Side-chain changes in an antibody Fv directed at a Streptomyces phosphopantetheine-binding protein

Aspartate was the most distinctive residue of the site, recurring in both its loops and its helices. The target was a phosphopantetheine-binding protein from an unclassified Streptomyces, possibly a single domain of it, and the binder was an antibody Fv. All structures and binding effects described here were computed, and none was measured in a laboratory.

Target sequence: MSEPATNTAAHASAPLTRETLLTDIAEVLDEDPGNIGWDDDLLDVGLDSIRLMHLTVRWRAAGVDIALLDLATETTPGAWWDLIQAADGHRQEATTPPTP

Starting design: VH: DVQLQESGPSLVKPSQTLSLTCSVTGDSVRSSRWSWIRKFPGNRLEYMGYVSRRGNTFYNPSLKSRISITRDTSKNQYYLDLNSVTTEDTATYYCANYSGKYWGQGTLVTVSA VL: DIVLTQSPATLSVTPGNSVSLSCRASQSVSLKLHWYQQKSHESPRLLIKFARLLESGIPSRFSGSGSGTDFTLSINSVETEDFGMYFCQQRAQLPLTFGGGTKLEIK

The two are predicted to dock like this:
């Protein structure tokens, strides 16, 4: 008797965390998340307009209301996290405070 | 933690070049974007420009022909050169990271005969 | 360049009262506006990121609101350590620009 599938429901709007932010960025850049620093300029790590568009589409599907152009003028993971937290579209109660 | 410290002359004569150094500790100059900002008498702040992680620069168009920002990654320092100064360049000069989280203490540079 | 107009130029307040400082941009900057405090003989201190986000280590009596062209920094129950200059900075367009400042002084 096999167990039924345990994937009963994936959150369509699972909250974005610091760790999932870095994982999503690393995935788009084909990098290890441990190689991406919070204050690294992502343009220097290989971010381009196509990869940025893919990230914004993914995050918009997760309920993050952020414009592509807002991310393009601040290109560090830290600035992106802050900008997303400031926007109303992904304001969820965080279980972990922001890194100082 | 990240600390920035400006150094250089406090008095420069008109028509000369103002040269300042920012020493960075707790982070690599190569890993971030680094800015120069100045504050004039009367509390007006002006963003002067930055040097990026890749060594690319941005200069405020108001200063473009006179300003140069460079870095030396082996010394973990970046620099401001402002050519052909006048008394209107008298200000407190700050180095800062691009996000504005970390600032040096500021150095007053007076341009006077 | 994007011009930021801060008002009032000077605001006198008795400690314990609440105040609001205004910053108006000449064109939309979305949420890309920072607030700084600068006390005499100190460097600027980042208070609010992206119009609304309190910087780590800043007291919760500080808050920011607005988007687009109209922004407000609020200080609930002003303390004696809060007196000094306050500057807004837009980050939507290079060169980054600052407002002319609001001086918060004791009444």
């Amino acid at each position: 008797m096999s167990e039924p599938a345990t994937n009963t429901a994936a959150h369509a709007s699972a909250p974005l965390t610091r760790e999932t932010l870095l994982t999503d960025i690393a995935e788009v850049l084909d990098e290890d998340p441990g190689n991406i620093g919070w204050d690294d300029d992502l343009l220097d790590v290989g971010l381009d307009s196509i990869r940025l568009m893919h990230l914004t589409v993914r995050w918009r599907a997760a309920g993050v209301d952020i414009a592509l152009l807002d991310l393009a003028t601040e290109t560090t993971p830290g600035a992106w996290w802050d900008l997303i937290q400031a926007a109303d579209g992904h304001r969820q109660e965080a279980t972990t405070p922001p890194t100082p | 933690d990240v600390q920035l410290q400006e150094s250089g002359p406090s008095l420069v004569k008109p028509s000369q070049t103002l040269s300042l150094t920012c020493s960075v500790t707790g982070d690599s100059v190569r890993s971030s974007r680094w800015s120069w900002i100045r504050k004039f008498p009367g509390n007006r702040l002006e963003y002067m420009g930055y040097v990026s992680r890749r060594g690319n620069t941005f200069y405020n168009p108001s200063l473009k022909s006179r300003i140069s920002i460079t870095r030396d990654t082996s010394k973990n320092q970046y620099y401001l050169d402002l050519n052909s100064v006048t008394t209107e360049d008298t200000a407190t000069y700050y180095c800062a990271n691009y996000s504005g989280k970390y600032w040096g203490q500021g150095t007053l540079v007076t341009v006077s005969a | 360049d994007i011009v930021l107009t801060q008002s009032p130029a000077t605001l006198s307040v008795t400690p314990g009262n609440s105040v609001s400082l205004s910053c108006r941009a000449s064109q939309s900057v979305s949420l890309k506006l920072h607030w700084y405090q600068q006390k005499s003989h100190e460097s600027p201190r980042l208070l609010i990121k992206f119009a609304r986000l309190l910087e780590s280590g800043i007291p919760s009596r500080f808050s920011g609101s607005g988007s687009g062209t109209d922004f407000t920094l609020s200080i609930n129950s002003v303390e004696t350590e809060d007196f000094g200059m306050y500057f807004c900075q837009q980050r939507a367009q290079l060169p980054l620009t600052f407002g002319g400042g609001t001086k918060l002084e004791i009444k």

Residues were numbered sequentially along each chain, without an antibody numbering scheme. In the starting model, heavy Arg33 formed a salt bridge with target Asp41, and heavy Arg53 and Arg54 lay against target Asp44. Light Ser30 and Lys32 met target Asp70, light Arg91 paired with target Glu74, and light Lys49 paired with target Asp82. Light Leu31, Phe50 and Leu53 rested on the target helix spanning Ala79 to Ala87. Each step was made on the working design, the best so far, and compared with it.

For the light F50I variant, predicted affinity declined. Phe50, in CDR-L2, had packed against target Glu74, Ala79, Asp82 and Leu83. The isoleucine variant could not be placed with confidence, so its contacts were unknown. A short, branched side chain may have been unable to cover the surface spanned by the flat ring.

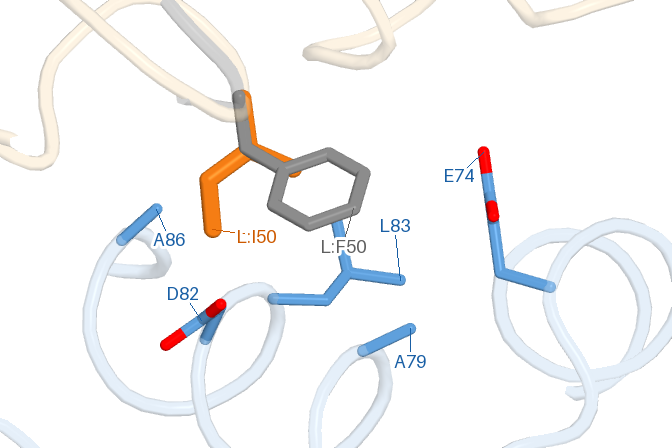
Light F50I, with the variant laid onto the earlier design's pose, showing the old side chain in gray, the new one in orange, and target Glu74, Ala79, Asp82, Leu83 and Ala86 in blue. These views use one predicted model apiece and draw its polar contacts as dashes; the text goes by what most predictions agree on, which may be fewer bonds.

Light F50E + S56R was assessed next, and the predicted verdict was a loss. Again the model gave no reliable pose. Glutamate would have replaced the ring with a negative charge near target Glu74 and Asp82, a plausible source of repulsion. Light Ser56 had made no stable contact, and the effect of arginine there could not be separated out.

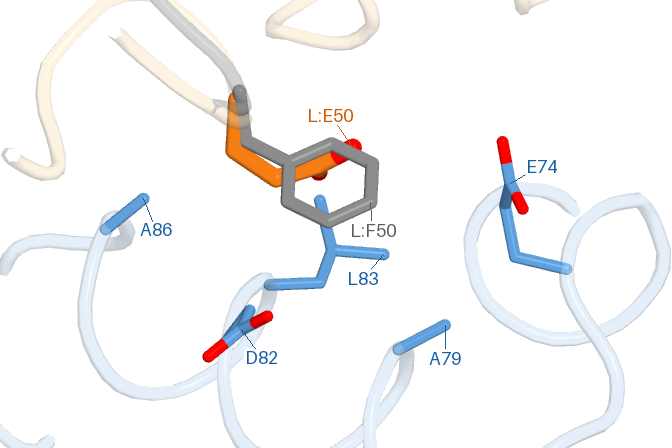
Light F50E, with the variant laid onto the earlier design's pose, beside target Glu74, Ala79, Asp82, Leu83 and Ala86.

When light S30R + S56I was examined, predicted binding was greatly enhanced. Ser30, in CDR-L1, had hydrogen-bonded to target Asp70, whereas arginine packed against that residue and formed a salt bridge with it. Light position 56, in CDR-L2, had no lasting contact before or after. The new charge pair was the likelier explanation, although neither swap was tested alone. Both entered the working design.

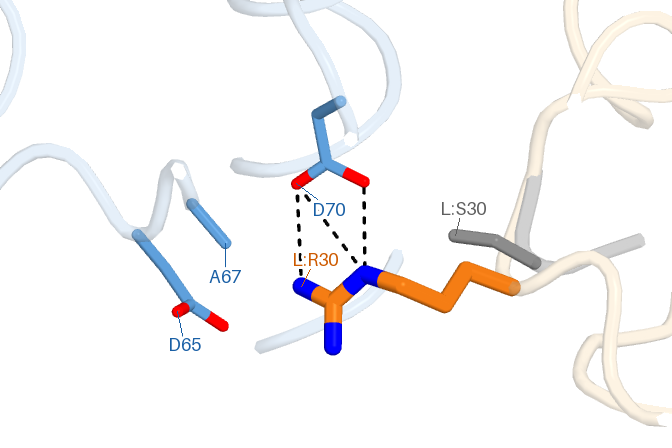
Light S30R beside target Asp65, Ala67 and Asp70.

Once heavy R33Q was introduced, the Fv was predicted to be a much weaker binder. Arg33, in CDR-H1, had combined a salt bridge to target Asp41 with a hydrogen bond to target Thr75. Glutamine only grazed Asp41, suggesting that a neutral amide was a poor substitute for a positive charge at this acidic loop.

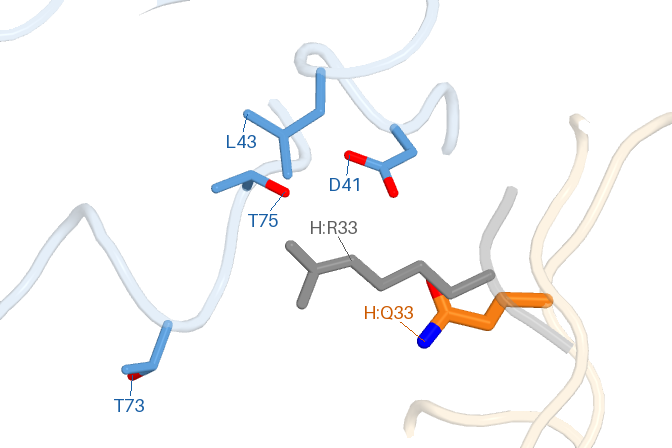
Heavy R33Q beside target Asp41, Leu43, Thr73 and Thr75.

For light K32A, modelled affinity fell. Lys32, in CDR-L1, had hydrogen-bonded to target Thr73 and the backbone of Leu69 and Asp70, while packing on Asp70 and Leu83. Alanine retained only a faint contact with Thr73. The pose moved and light Phe50 lost its packing on target Glu74, so a large side chain here probably helped to seat the light chain.

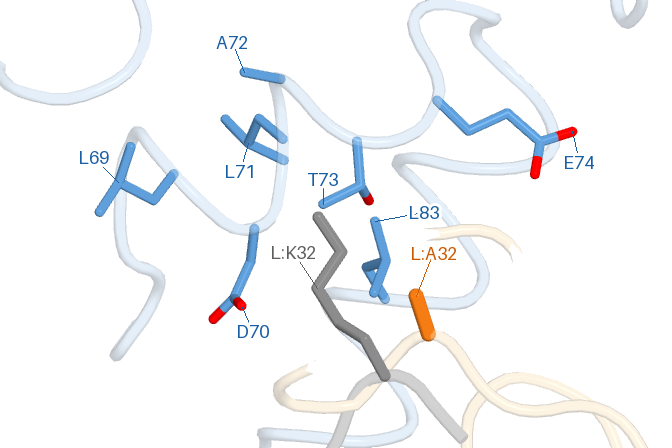
Light K32A beside target Leu69 through Glu74 and Leu83.

The computed verdict on heavy R30H + light F50H was a large loss. Heavy Arg30, in CDR-H1, had brushed target Asp39 and Asp40, and histidine brushed only Asp39. Light His50 stayed against target Asp82 and Leu83 but left Glu74, which gained packing from heavy Tyr98 and a salt bridge from light Lys32. The smaller, more polar ring may have suited the helix less well, but either swap could have contributed.

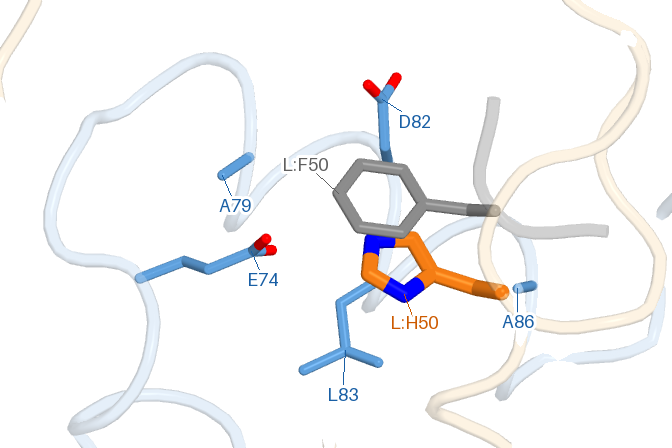
Light F50H beside target Glu74, Ala79, Asp82, Leu83 and Ala86.

With heavy R33S, predicted binding was sharply diminished. Serine, short and uncharged, kept neither the salt bridge to target Asp41 nor the hydrogen bond to Thr75. Heavy Arg53 gained packing on target Asp44, while heavy Arg54 lost its hydrogen bond to that residue's backbone. The result again pointed to a need for positive charge within reach of Asp41.

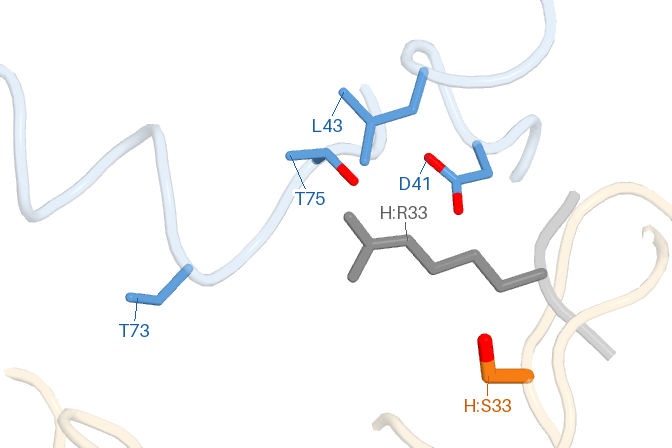
Heavy R33S beside target Asp41, Leu43, Thr73 and Thr75.

After light F50V + Q93H, the Fv was expected to bind far more weakly. Phe50 had lain against target Glu74, Asp82 and Leu83, while Gln93, in CDR-L3, had only skimmed target Thr73. The variant's placement was too uncertain to assign new contacts. Valine may have covered too little of the helix, as proposed for isoleucine, but a cost from histidine could not be excluded.

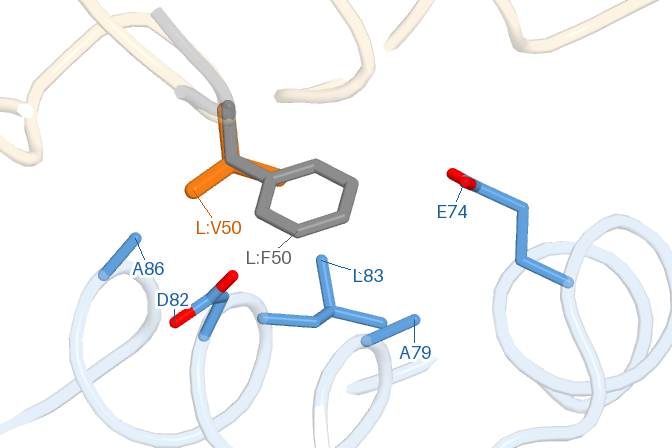
Light F50V beside target Glu74, Ala79, Asp82, Leu83 and Ala86.

For heavy R33Y + S52A, computed affinity dropped. Tyrosine packed on target Asp41 and hydrogen-bonded to it, but the salt bridge and the bond to Thr75 were gone. Alanine removed the marginal contacts of Ser52, in CDR-H2, with target Asp41 and Asp44. Heavy Arg53 gained packing on Asp41, and heavy Arg54 exchanged its backbone hydrogen bond to Asp44 for a salt bridge. These neutral contacts at position 33 apparently fell short of the charge pair, though the second swap clouded the comparison.

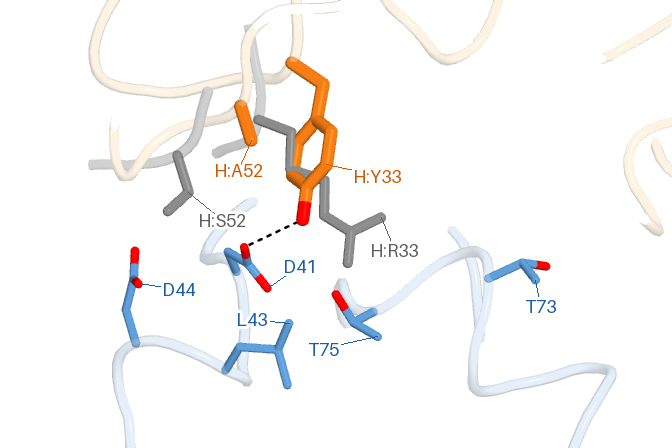
Heavy R33Y + S52A beside target Asp41, Leu43, Asp44, Thr73 and Thr75.

Heavy R30T + N97H was evaluated, and the prediction was a loss. Threonine gave up the slight contacts of heavy Arg30 with target Asp39 and Asp40, and position 97, in CDR-H3, engaged the target in neither form. Heavy Arg53 gained packing on target Asp44, and light Arg30 a salt bridge with target Asp65. The contacts did not readily explain the result, though removing a positive charge near the acidic loop may have mattered.

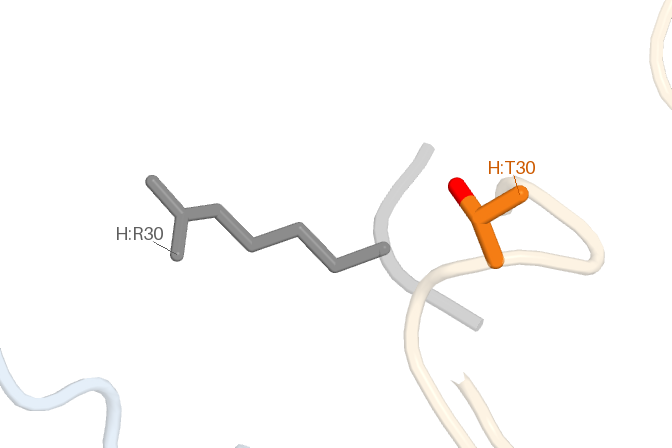
Heavy R30T, with the old binder laid onto the new pose and no target residue close enough to be drawn.

When heavy R54N + light L54I was examined, modelled binding was enhanced. Heavy Asn54, in CDR-H2, packed on target Asp44 and hydrogen-bonded to its backbone just as arginine had, so these contacts did not require a charge. Light Ile54, in CDR-L2, grazed target Arg91, Glu93 and Ala94, where leucine had made no persistent contact. Such small differences did not clearly account for the gain or single out either swap. Both were carried into the working design.

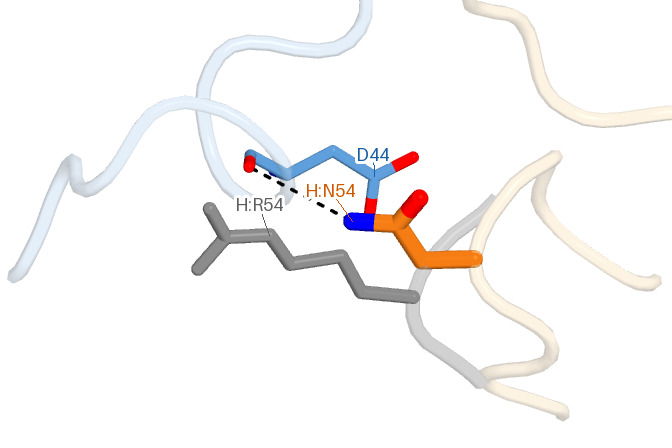
Heavy R54N beside target Asp44.

Once light K32A was introduced into this updated design, the Fv became a much weaker binder in the model. The hydrogen bonds to target Leu69, Asp70 and Thr73 and the packing on Asp70 again gave way to a glancing contact with Thr73. As the pose shifted, heavy Arg30 lost a salt bridge it had made with target Asp40 in the working design, and heavy Tyr98 lost a hydrogen bond to the Thr73 backbone. Emptying this position thus appeared to unsettle both chains.

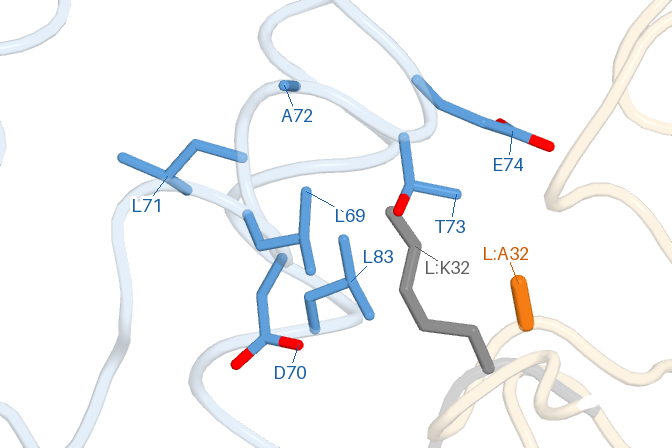
Light K32A beside target Leu69 through Glu74 and Leu83.

For heavy R30V + light F50L, predicted affinity declined steeply. Valine abolished the salt bridge to target Asp40. Leucine kept target Asp82 and Leu83 and reached Ala86, but left Glu74 and Ala79. Heavy Asn54 and light Lys49 lost their packing on target Asp44 and Asp82, respectively, and light Lys32 lost its bond to Leu69. New contacts from heavy Tyr98 to target Glu74 and light Arg30 to target Asp65 did not compensate. The lost charge and the lost ring were both plausible causes.

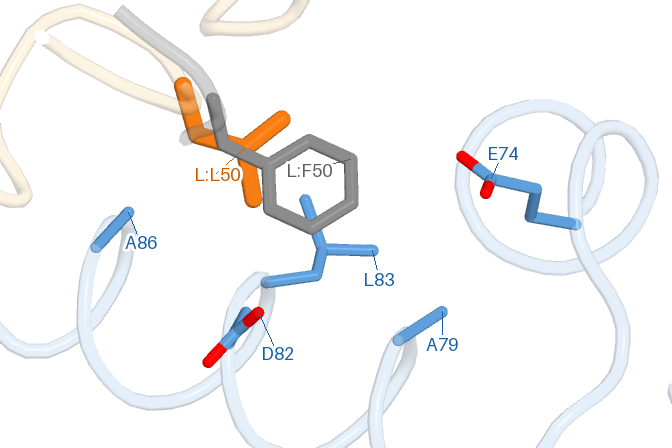
Light F50L beside target Glu74, Ala79, Asp82, Leu83 and Ala86.

The modelled verdict on light K32R + I54L was a loss. Arginine kept the backbone hydrogen bond to target Leu69, packed on Leu69 and Asp70, and formed a salt bridge with Asp70, but dropped the hydrogen bonds to Thr73 and the Asp70 backbone. Restoring light Leu54 removed the faint contacts near the target's C terminus. Heavy Tyr98 also lost its bond to target Thr73, while light Arg30 paired with target Asp65. Added salt bridges were therefore no guarantee of a gain, and losing Thr73 may have outweighed them, although the two swaps were not separated.

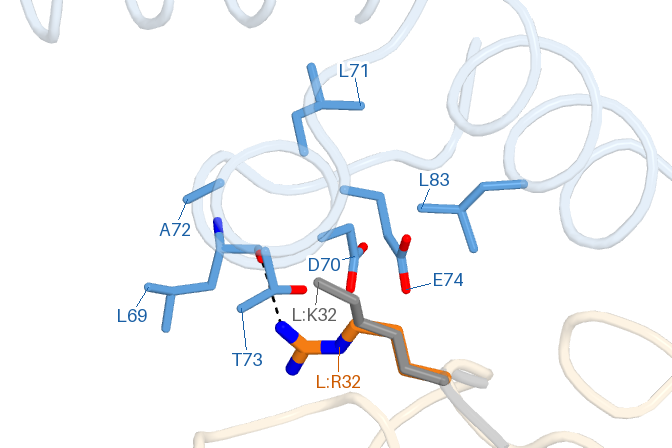
Light K32R beside target Leu69 through Glu74 and Leu83.

With heavy R33A + Y98L, computed binding was greatly diminished. Alanine lost the salt bridge to target Asp41, and leucine lost the hydrogen bond from Tyr98, in CDR-H3, to the target Thr73 backbone. The pose changed, separating heavy Arg30 from target Asp40 and light Phe50 from target Glu74, while heavy Arg53 settled against Asp40. Two polar anchors had been removed together, so their individual costs were unknown.

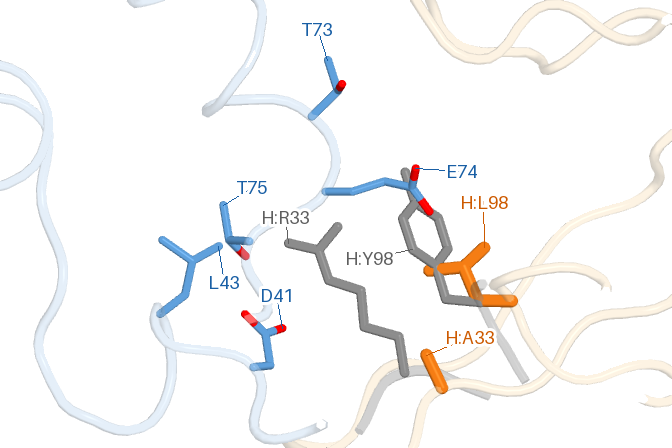
Heavy R33A + Y98L beside target Asp41, Leu43, Thr73, Glu74 and Thr75.

After heavy S31L + R33I, the Fv was predicted to be a far weaker binder. Leucine, like Ser31 in CDR-H1, scarcely reached target Asp39. Isoleucine packed on target Asp41 but could not pair with its charge. Heavy Arg30 also lost its salt bridge to target Asp40, although light Arg30 gained one to target Asp65. Taken together, the swaps suggested that hydrophobic side chains were ill matched to this acidic loop.

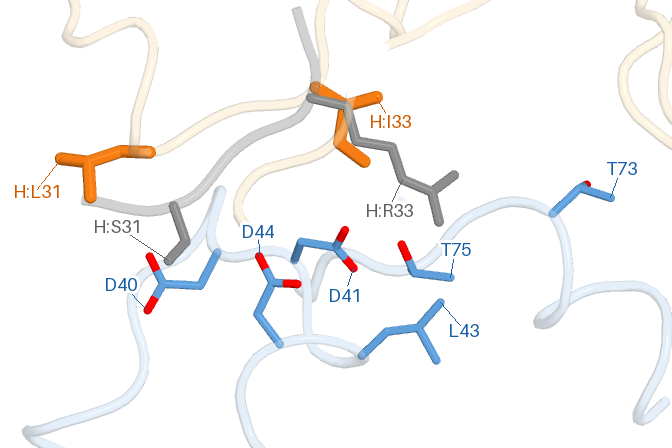
Heavy S31L + R33I beside target Asp40, Asp41, Leu43, Asp44, Thr73 and Thr75.

For light K32F, predicted affinity improved. Phenylalanine gave up all the lysine's hydrogen bonds and instead packed on target Asp70, Thr73 and Leu83. Light Arg30 exchanged its packing on Asp70 for packing on Leu69 and a hydrogen bond to Thr73. Heavy Tyr98 moved from the Thr73 backbone to lie against Glu74, and heavy Arg30 lost its salt bridge to target Asp40. Position 32 therefore seemed to need well-fitted bulk more than charge, with the ring filling space that alanine left empty and holding Thr73 where arginine had not. The swap joined the working design.

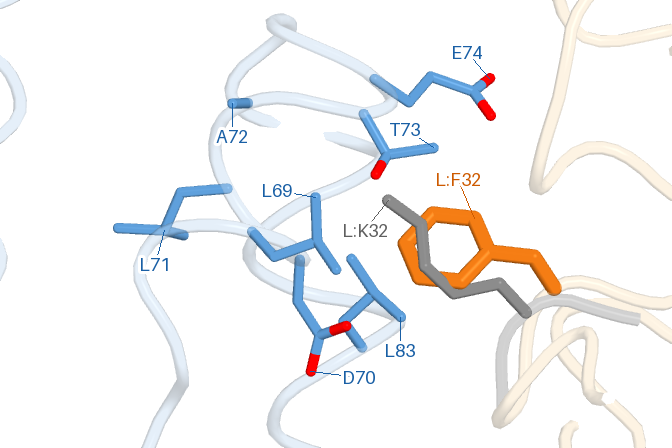
Light K32F beside target Leu69 through Glu74 and Leu83.

Heavy R33K was assessed, and the predicted verdict was neutral. Lysine preserved the salt bridge with target Asp41, supporting the inference that a long, positively charged side chain mattered more than the particular shape of arginine. The working design retained Arg33.

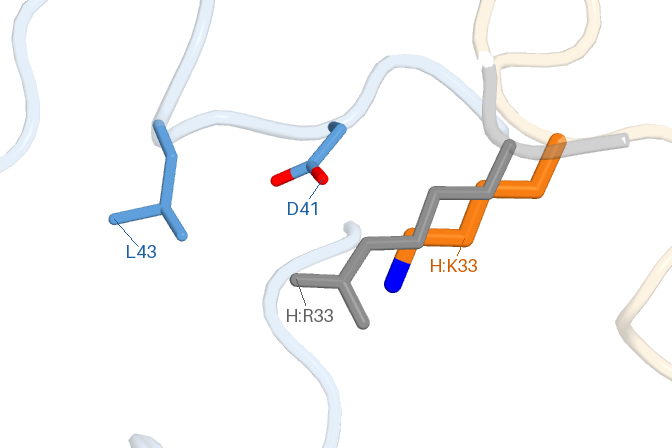
Heavy R33K beside target Asp41 and Leu43.

The best design overall carried heavy R54N and light S30R + K32F + L54I + S56I. Its interface was modelled with confidence, and it was predicted to bind far better than the starting design.

Final design: VH: DVQLQESGPSLVKPSQTLSLTCSVTGDSVRSSRWSWIRKFPGNRLEYMGYVSRNGNTFYNPSLKSRISITRDTSKNQYYLDLNSVTTEDTATYYCANYSGKYWGQGTLVTVSA VL: DIVLTQSPATLSVTPGNSVSLSCRASQSVRLFLHWYQQKSHESPRLLIKFARLIEIGIPSRFSGSGSGTDFTLSINSVETEDFGMYFCQQRAQLPLTFGGGTKLEIK

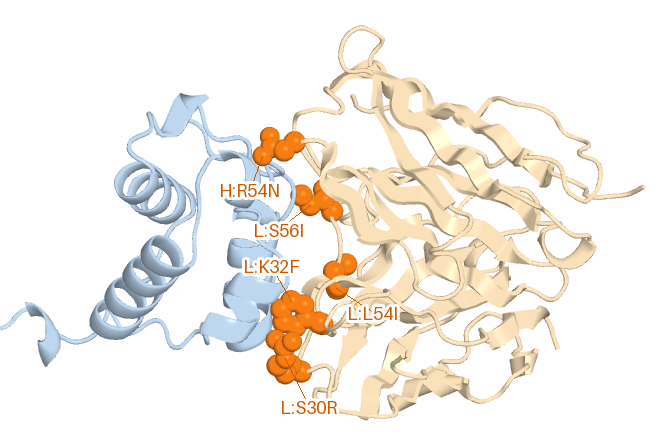
The whole final complex, with the target in pale blue, the binder in pale orange, and side chains that differ from the start as orange spheres.

The predictions favored a binder that met this target's acidic residues with well-placed positive charges and covered the helical surface around Leu83 with aromatic rings. Heavy position 33 called for arginine or lysine opposite target Asp41. Light position 30 favored arginine opposite target Asp70, though that evidence came from a paired swap. Phenylalanine was preferred at light 32, against target Asp70, Thr73 and Leu83, and at light 50, against target Ala79, Asp82 and Leu83. Neutral asparagine sufficed at heavy 54 beside target Asp44. The salt bridges from light Lys49 to target Asp82 and from light Arg91 to target Glu74, and the packing by heavy Arg53 and light Leu31 and Leu53, completed the interface but were never varied.

The predictions disfavored uncharged side chains at heavy 33, alanine at light 32, and aliphatic, acidic or histidine replacements at light 50, of which only isoleucine was tested alone. Variants that replaced heavy Arg30 or Tyr98, or put arginine at light 32, also fared worse, but always in company with a second swap.